Biochemist: The target is 2-oxo-4-hydroxy-4-carboxy-5-ureidoimidazoline decarboxylase from sand flies (Phlebotominae), or possibly one domain of it: MSFSLKEINQLQKVDFVEVFSNVVECYPEAAESVSNLAPFDTFSALLEAFMTHLDQLDSLKKLRIIKLHPHLVPEINKEELTEESASEQSTVGLNRIGNAEKKAILRRNIEEYWEKFDFPFVICVRECKNTDDIIDSVQERLSRTSAEEIHVAFEHVKKITALRISDIVAH

The starting design is a 71-residue minibinder: QLSSKQQEQLRKLREYLKKASLERIEVLIKLYEFRLKRLRNHKGSPRYKFYEAVLEAVQAAHARKKAEQAQ

Predicted complex (target, then binder):
């Protein structure tokens, strides 16, 4: 179920903010800010408004947004996944890892990442072919400095955001 | 099972729907379908039940306006 751009432009502000409230995970302020720029002439203009908002954020706010994302290993999360996060993780098969050795490797890698950086490992799982891609990505990104990894993680926040907007709006 | 507040909100909505355009009614259908999907794990909640009642009212208004256009 998706809205046309025309339908998006007809939403009252409170409804726009509700519909887009979780395109940036647990950060509804993005939707609040972007709602002030309606109407949008194209899907690309709507998308760019969100990306511009995210690009303007300072490093502390970017880190705060990264920290709002769930860990990819359910045992670490203290709260229920948002609908969007649950759907994304299910699509790549994270909720169905049957191989005990692979599941243990992923958990260990995610725990090591968290120990090193003190923020969740964020990756756009829809760009991954399978869980092996995720394991490989964690291992590669473990070699980075914290400053480098904040940048990489936030680029993945932007990728997730773009796909969530694409789910809502027909284009 | 709707509260008195929810019943009044629904009454006001029905009055609004009499005047609303077909295009606006179609947006409201999508908005309430979105809201219900977000609450699918809370189907027993008062909010879910209220959104169901609203969606039913909006869909009835849609059907009525479609029938009026055919005349």
């Amino acid at each position: 179920m998706s809205f046309s751009l025309k339908e998006i432009n007809q939403l009252q502000k409170v409804d726009f903010v509700e519909v887009f409230s979780n395109v940036v995970e647990c950060y509804p302020e993005a939707a609040e800010s972007v709602s002030n720029l309606a109407p949008f002439d194209t899907f690309s203009a709507l998308l760019e408004a969100f990306m511009t908002h995210l690009d303007q954020l300072d490093s502390l706010k970017k880190l705060r947004i990264i920290k709002l994302h769930p860990h990819l290993v359910p045992e670490i999360n203290k709260e229920e996944l948002t609908e969007e996060s649950a759907s994304e993780q299910s699509t790549v098969g994270l909720n169905r890892i049957g191989n005990a050795e692979k599941k243990a490797i992923l958990r260990r890698n995610i725990e090591e990442y968290w120990e090193k950086f003190d923020f969740p490992f964020v990756i756009c799982v829809r760009e991954c072919k399978n869980t092996d891609d995720i394991i490989d990505s964690v291992q590669e990104r473990l070699s980075r400095t914290s400053a480098e990894e904040i940048h990489v993680a936030f680029e993945h926040v932007k990728k997730i955001t773009a796909l969530r907007i694409s789910d809502i709006v027909a284009h | 099972q709707l509260s008195s507040k929810q019943q009044e909100q629904l009454r006001k909505l029905r009055e609004y729907l009499k005047k609303a355009s077909l295009e606006r009614i179609e947006v409201l259908i999508k908005l309430y379908e979105f809201r219900l999907k977000r609450l699918r794990n809370h189907k027993g909640s008062p909010r879910y039940k209220f959104y169901e009642a609203v969606l039913e009212a909006v869909q009835a208004a849609h059907a009525r306006k479609k029938a009026e256009q055919a005349q």

Where does it sit?

Structural biologist: The structures and outcomes I describe are a model's predictions, unverified by measurement. The site combines the target's nonpolar M1, F3 and V19 with several charged residues. Along the binder's second helix, E23 forms a salt bridge with target K6, K30 with target E7, R35 with target D15 and E18, and R38 with target E84. R40, in the following loop, pairs with target E83.

Biochemist: With that as the working design, does V27->H + R38->N retain, exceed or fall short of its binding?

Structural biologist: It is predicted to fall far short. Binder V27 rests against target E7, and neutral asparagine cannot replace the salt bridge from R38 to target E84. The variant has no reliable placement, and I cannot separate the edits' effects.

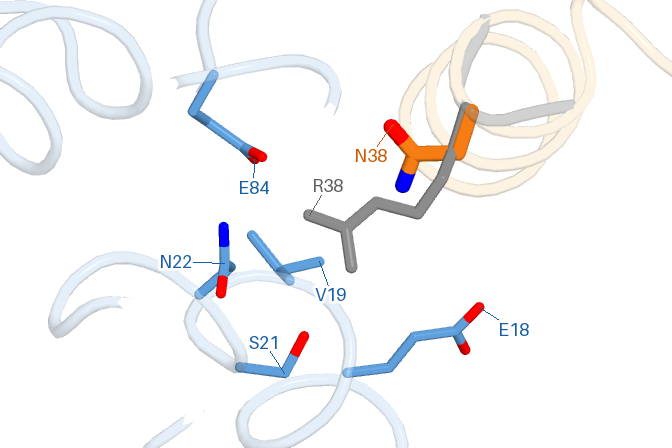
R38->N overlaid on the earlier pose, with the old side chain gray, the new one orange and target residues, including N22 and E84, blue. Each close-up shows one of several predicted models, with close polar atoms joined by dashes; the text follows the consensus of the predictions, so the two can differ.

Biochemist: Would you expect K30->W + R40->G to destabilise the complex?

Structural biologist: Yes, likely severely. Besides pairing with target E7, binder K30 lies against target M1 and F3 and hydrogen-bonds to the target's S2 backbone. Tryptophan is bulky and uncharged, while glycine removes the side chain reaching target E83. No convincing arrangement emerges.

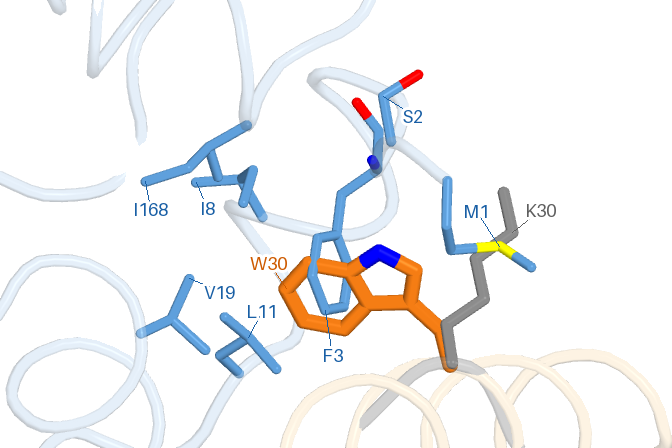
K30->W overlaid on the earlier pose, near target M1, S2 and F3.

Biochemist: Gain, loss or no change from K30->Q + L31->E + R35->A + R38->G?

Structural biologist: A large predicted loss, with the binder's position uncertain. The positive partners of target E7, D15, E18 and E84 disappear, and an acid replaces binder L31 beside target D15, plausibly adding repulsion.

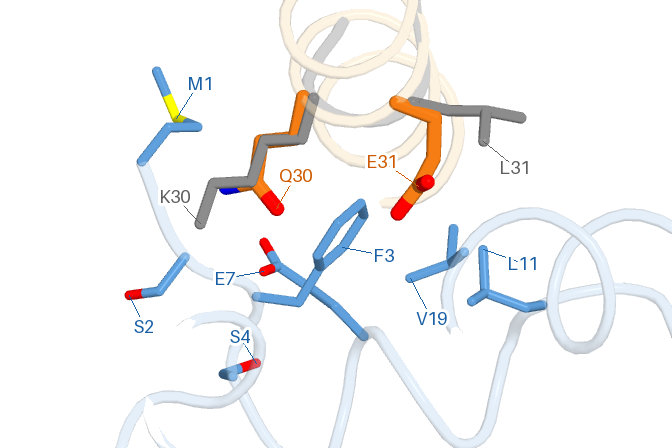
K30->Q + L31->E overlaid on the earlier pose, near target F3, E7 and L11.

Biochemist: How does V27->R + E33->Q + R38->E + R40->G affect the thermodynamic favourability of binding?

Structural biologist: It drops sharply in the prediction, leaving no dependable pose. Arginine may crowd binder position 27, glutamate at 38 could repel target E84, and glycine cannot pair with target E83. Binder E33 only grazes target M1, so its replacement seems a less likely cause.

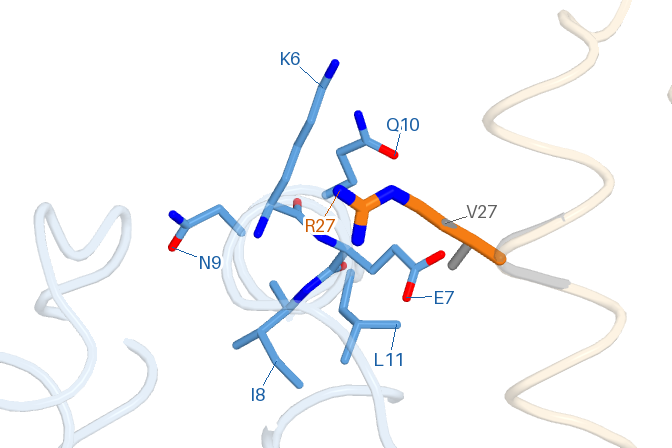
V27->R overlaid on the earlier pose, near target K6, E7 and Q10.

Biochemist: Does K30->N + R35->K match, beat or trail the working design?

Structural biologist: Its predicted binding trails. Binder N30 still touches target F3 and hydrogen-bonds to the S2 backbone, but loses target M1 and trades the E7 salt bridge for a hydrogen bond. K35 keeps the bridges to target D15 and E18. New packing of binder L31, E33 and F34 against target L11, M1 and F3, respectively, does not compensate. I suspect the shorter, neutral N30, though neither edit appears alone.

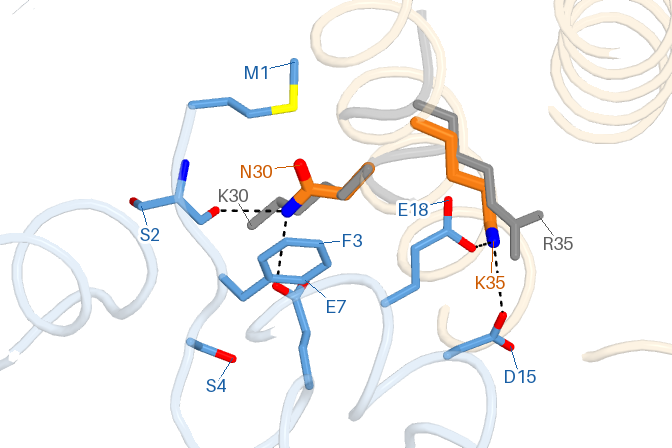
K30->N + R35->K with target S2, F3, E7, D15 and E18.

Biochemist: Should K30->N + L31->H make the complex less stable?

Structural biologist: Yes, likely much less, and the new contacts cannot be assigned. Target E7 again loses its charged partner, while a polar ring replaces the binder leucine lying against target D15, perhaps fitting poorly.

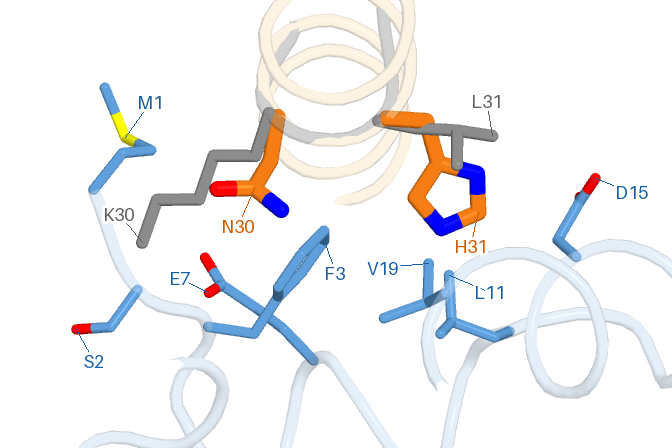
K30->N + L31->H overlaid on the earlier pose, near target E7, L11 and D15.

Biochemist: Is L28->Q + Y32->T a gain, a loss or neither?

Structural biologist: A predicted gain, and this becomes the working design. Both positions are on the binder's second helix, without steady target contact before or after. Nearby L31 now also packs against target F3 and L11. The helix may settle differently, but the edited residues' contacts do not explain the gain.

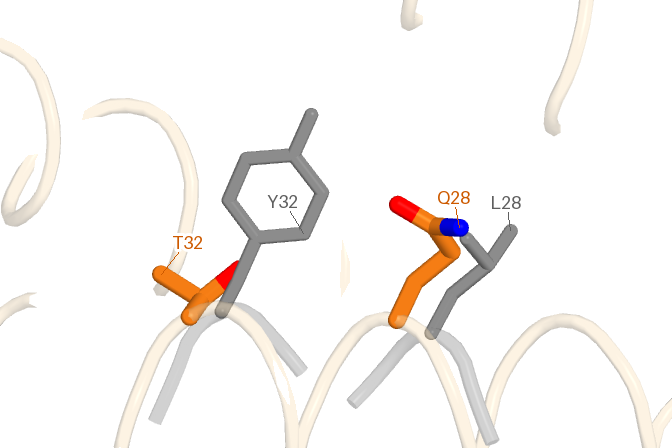
L28->Q + Y32->T, with no target residue close enough to draw.

Biochemist: What happens to the favourability of binding with L31->F + R38->L?

Structural biologist: It is computed to fall steeply, and the pose changes. Binder L31 touches target F3, L11 and D15, whereas F31 meets target E18 and V19. L38 lies against target E83, E84 and S87 but cannot form a salt bridge. Added bulk and lost charge could both contribute.

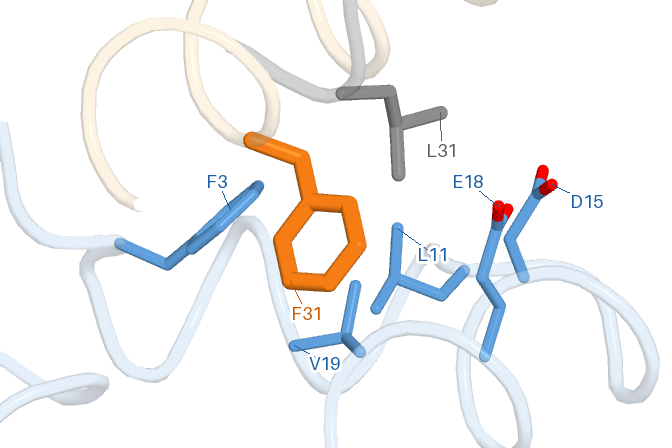
L31->F with target F3, L11, D15, E18 and V19.

Biochemist: Does Q1->G + L13->A + R47->K + V58->I retain, exceed or fall short of the working design's binding?

Structural biologist: It is expected to retain it. These positions, at the binder's N-terminus and in its first and third helices, make no lasting target contact in either form. The edits are not carried forward.

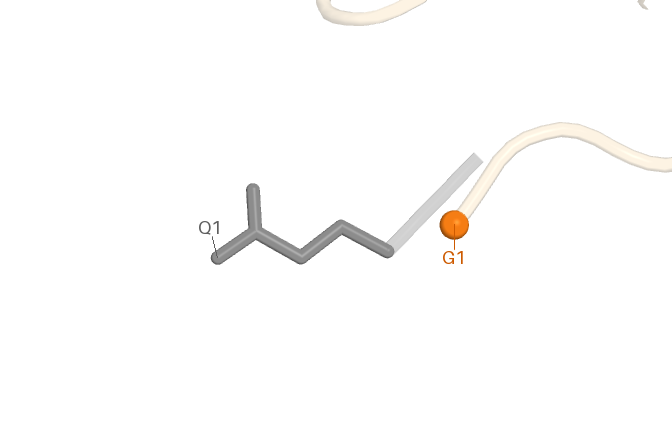
Q1->G, with no target residue close enough to draw.

Biochemist: Would E23->V + V27->T + L31->F + F34->Y destabilise the complex?

Structural biologist: Yes, likely greatly, with no trustworthy pose remaining. Valine cannot reproduce binder E23's salt bridge to target K6 or its hydrogen bond to target Q10. The other edits add polarity or bulk where the binder meets target E7, L11 and V19, so the cause may be shared.

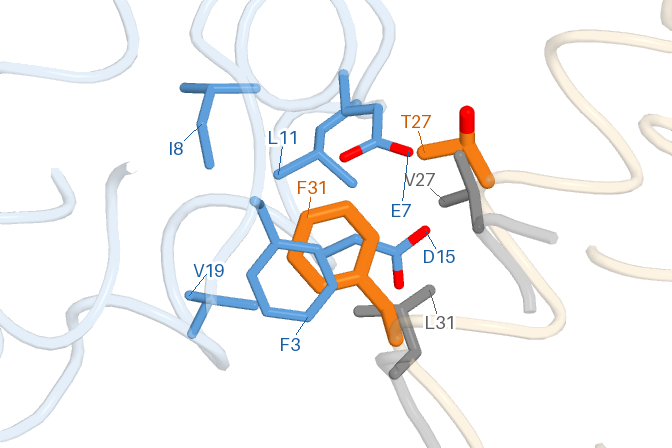
V27->T + L31->F overlaid on the earlier pose, near target F3, E7, L11 and D15.

Biochemist: Gain, loss or no change from Y16->M + F34->W + K65->R + K66->A?

Structural biologist: A modelled gain, and all four edits enter the working design. Binder F34 touches only target V19, while the broader W34 spans target F3, E18 and V19. Binder V27 picks up target Q10 and E33 settles against target M1, although L31 loses target F3 and L11. The other edited positions have no steady target contact, so tryptophan is a plausible cause, but its effect is not isolated.

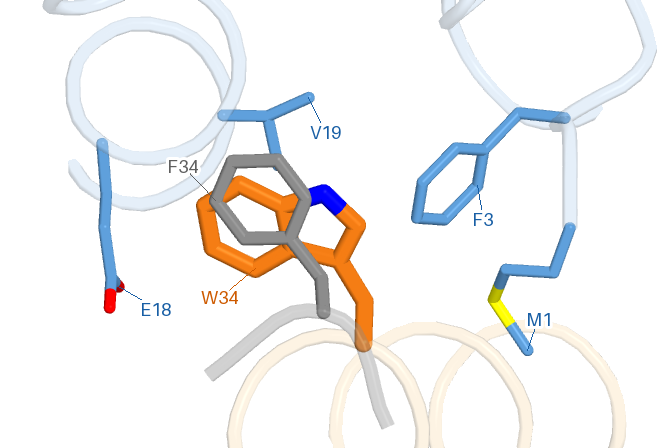
F34->W with target M1, F3, E18 and V19.

Biochemist: How does V27->F + K30->Y + L31->F + E33->M change the favourability of binding?

Structural biologist: It is predicted to go far down. Binder F27 covers target F3, E7 and L11, F31 covers target F3, D15 and V19, and M33 stays against target M1. Y30 keeps the hydrogen bond to the target's S2 backbone but loses the E7 salt bridge, and R35 stops packing against target E18. Aromatic contact apparently cannot make up for the original charge and fit.

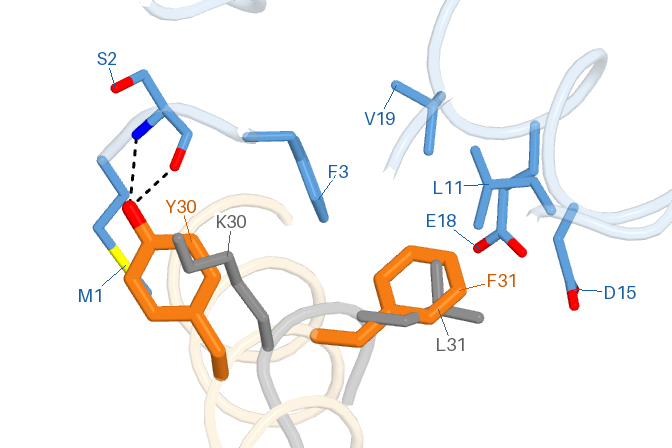
K30->Y + L31->F with target S2, F3, D15 and V19.

Biochemist: Does M16->Y + R24->K + E33->Q + K37->H match, beat or trail the working design?

Structural biologist: It roughly matches in predicted binding, so the working design stands. Binder position 24 loses faint contact with target Q10 and Q12, Q33 leaves target M1, and H37 brushes target M1 but no longer E83. R35 also loses its packing on target E18. Restoring Y16, away from the interface, hints that methionine there is dispensable.

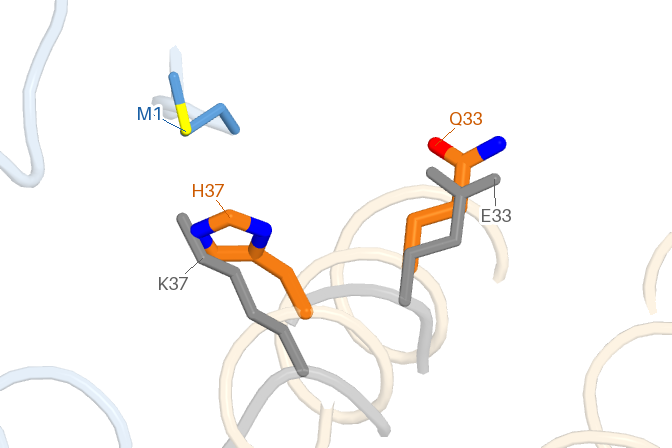
E33->Q + K37->H with target M1.

Biochemist: Would you expect E33->Y + K37->H to destabilise the complex?

Structural biologist: No, stability likely stays about the same, and neither edit is kept. Binder Y33 leans on target M1 as the glutamate does, and H37 only skims target E83.

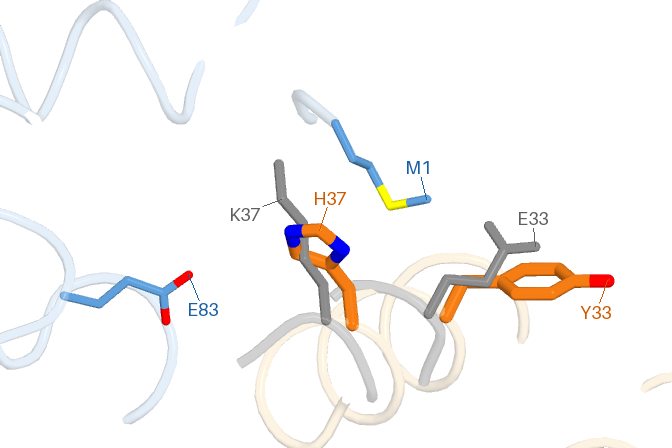
E33->Y + K37->H with target M1 and E83.

Biochemist: Is I29->K + K37->H a gain, a loss or neither?

Structural biologist: Neither, by prediction, and the working design stays. Binder position 29 has no steady target contact either way, and H37 gives up only marginal contact with target M1 and E83.

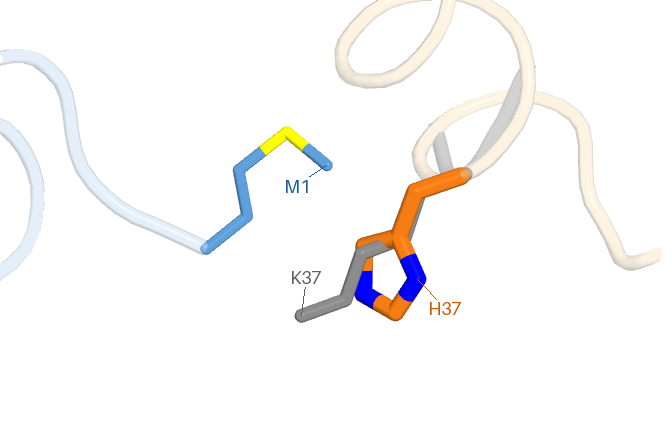
K37->H with target M1.

Biochemist: How is the thermodynamic favourability of binding affected by E26->R + K37->H?

Structural biologist: It is essentially unaffected in the model, so these edits are left out. Neither new side chain holds on to the target. Binder W34 gains contact with target M1, while R35 loses its packing against target E18.

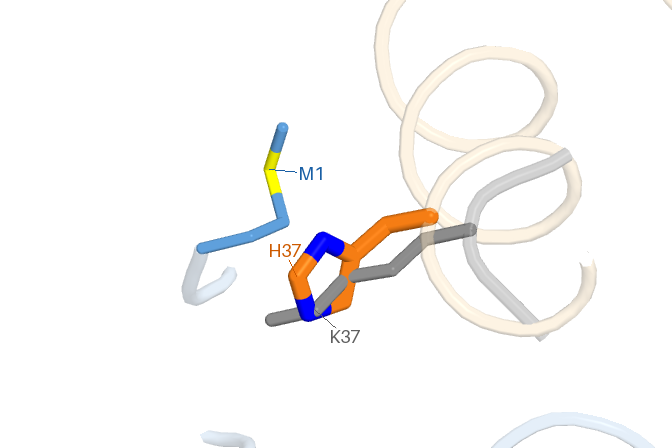
K37->H beside target M1.

Biochemist: Which design is best overall?

Structural biologist: The one combining L28->Q + Y32->T with Y16->M + F34->W + K65->R + K66->A. It has a confidently modelled interface and is predicted to bind far better than the start: QLSSKQQEQLRKLREMLKKASLERIEVQIKLTEWRLKRLRNHKGSPRYKFYEAVLEAVQAAHARRAAEQAQ

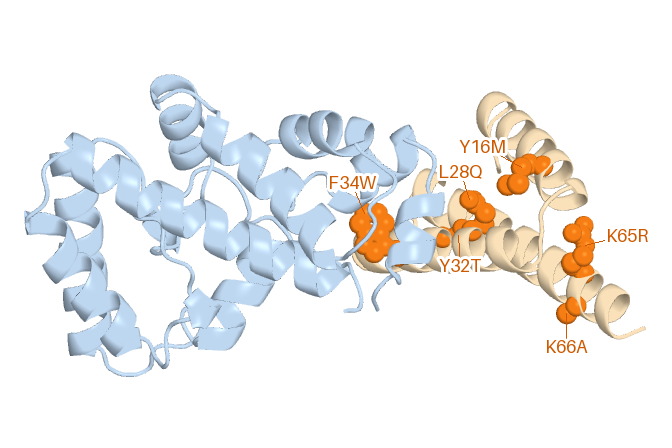
The final complex, with the target pale blue, the binder pale orange and side chains differing from the start as orange spheres.

Biochemist: So what does this target want from a binder?

Structural biologist: The predictions favour a helix with complementary charges around a nonpolar centre. That means binder K30 for target E7 and the target's N-terminus, a positive residue at 35 for target D15 and E18, arginines at 38 and 40 for target E84 and E83, and E23 for target K6. Between them, they favour aliphatic V27 and L31, and a broad aromatic, W34, over target F3 and V19. Binder positions 33 and 37 appear tolerant, and polar residues at 28 and 32 may help indirectly.

The predictions argue against neutralising binder positions 30, 38 or 40, adding acids opposite the target's acids, or putting bulky side chains at 27 and 31. Because the edits come in groups, each of these preferences is an inference.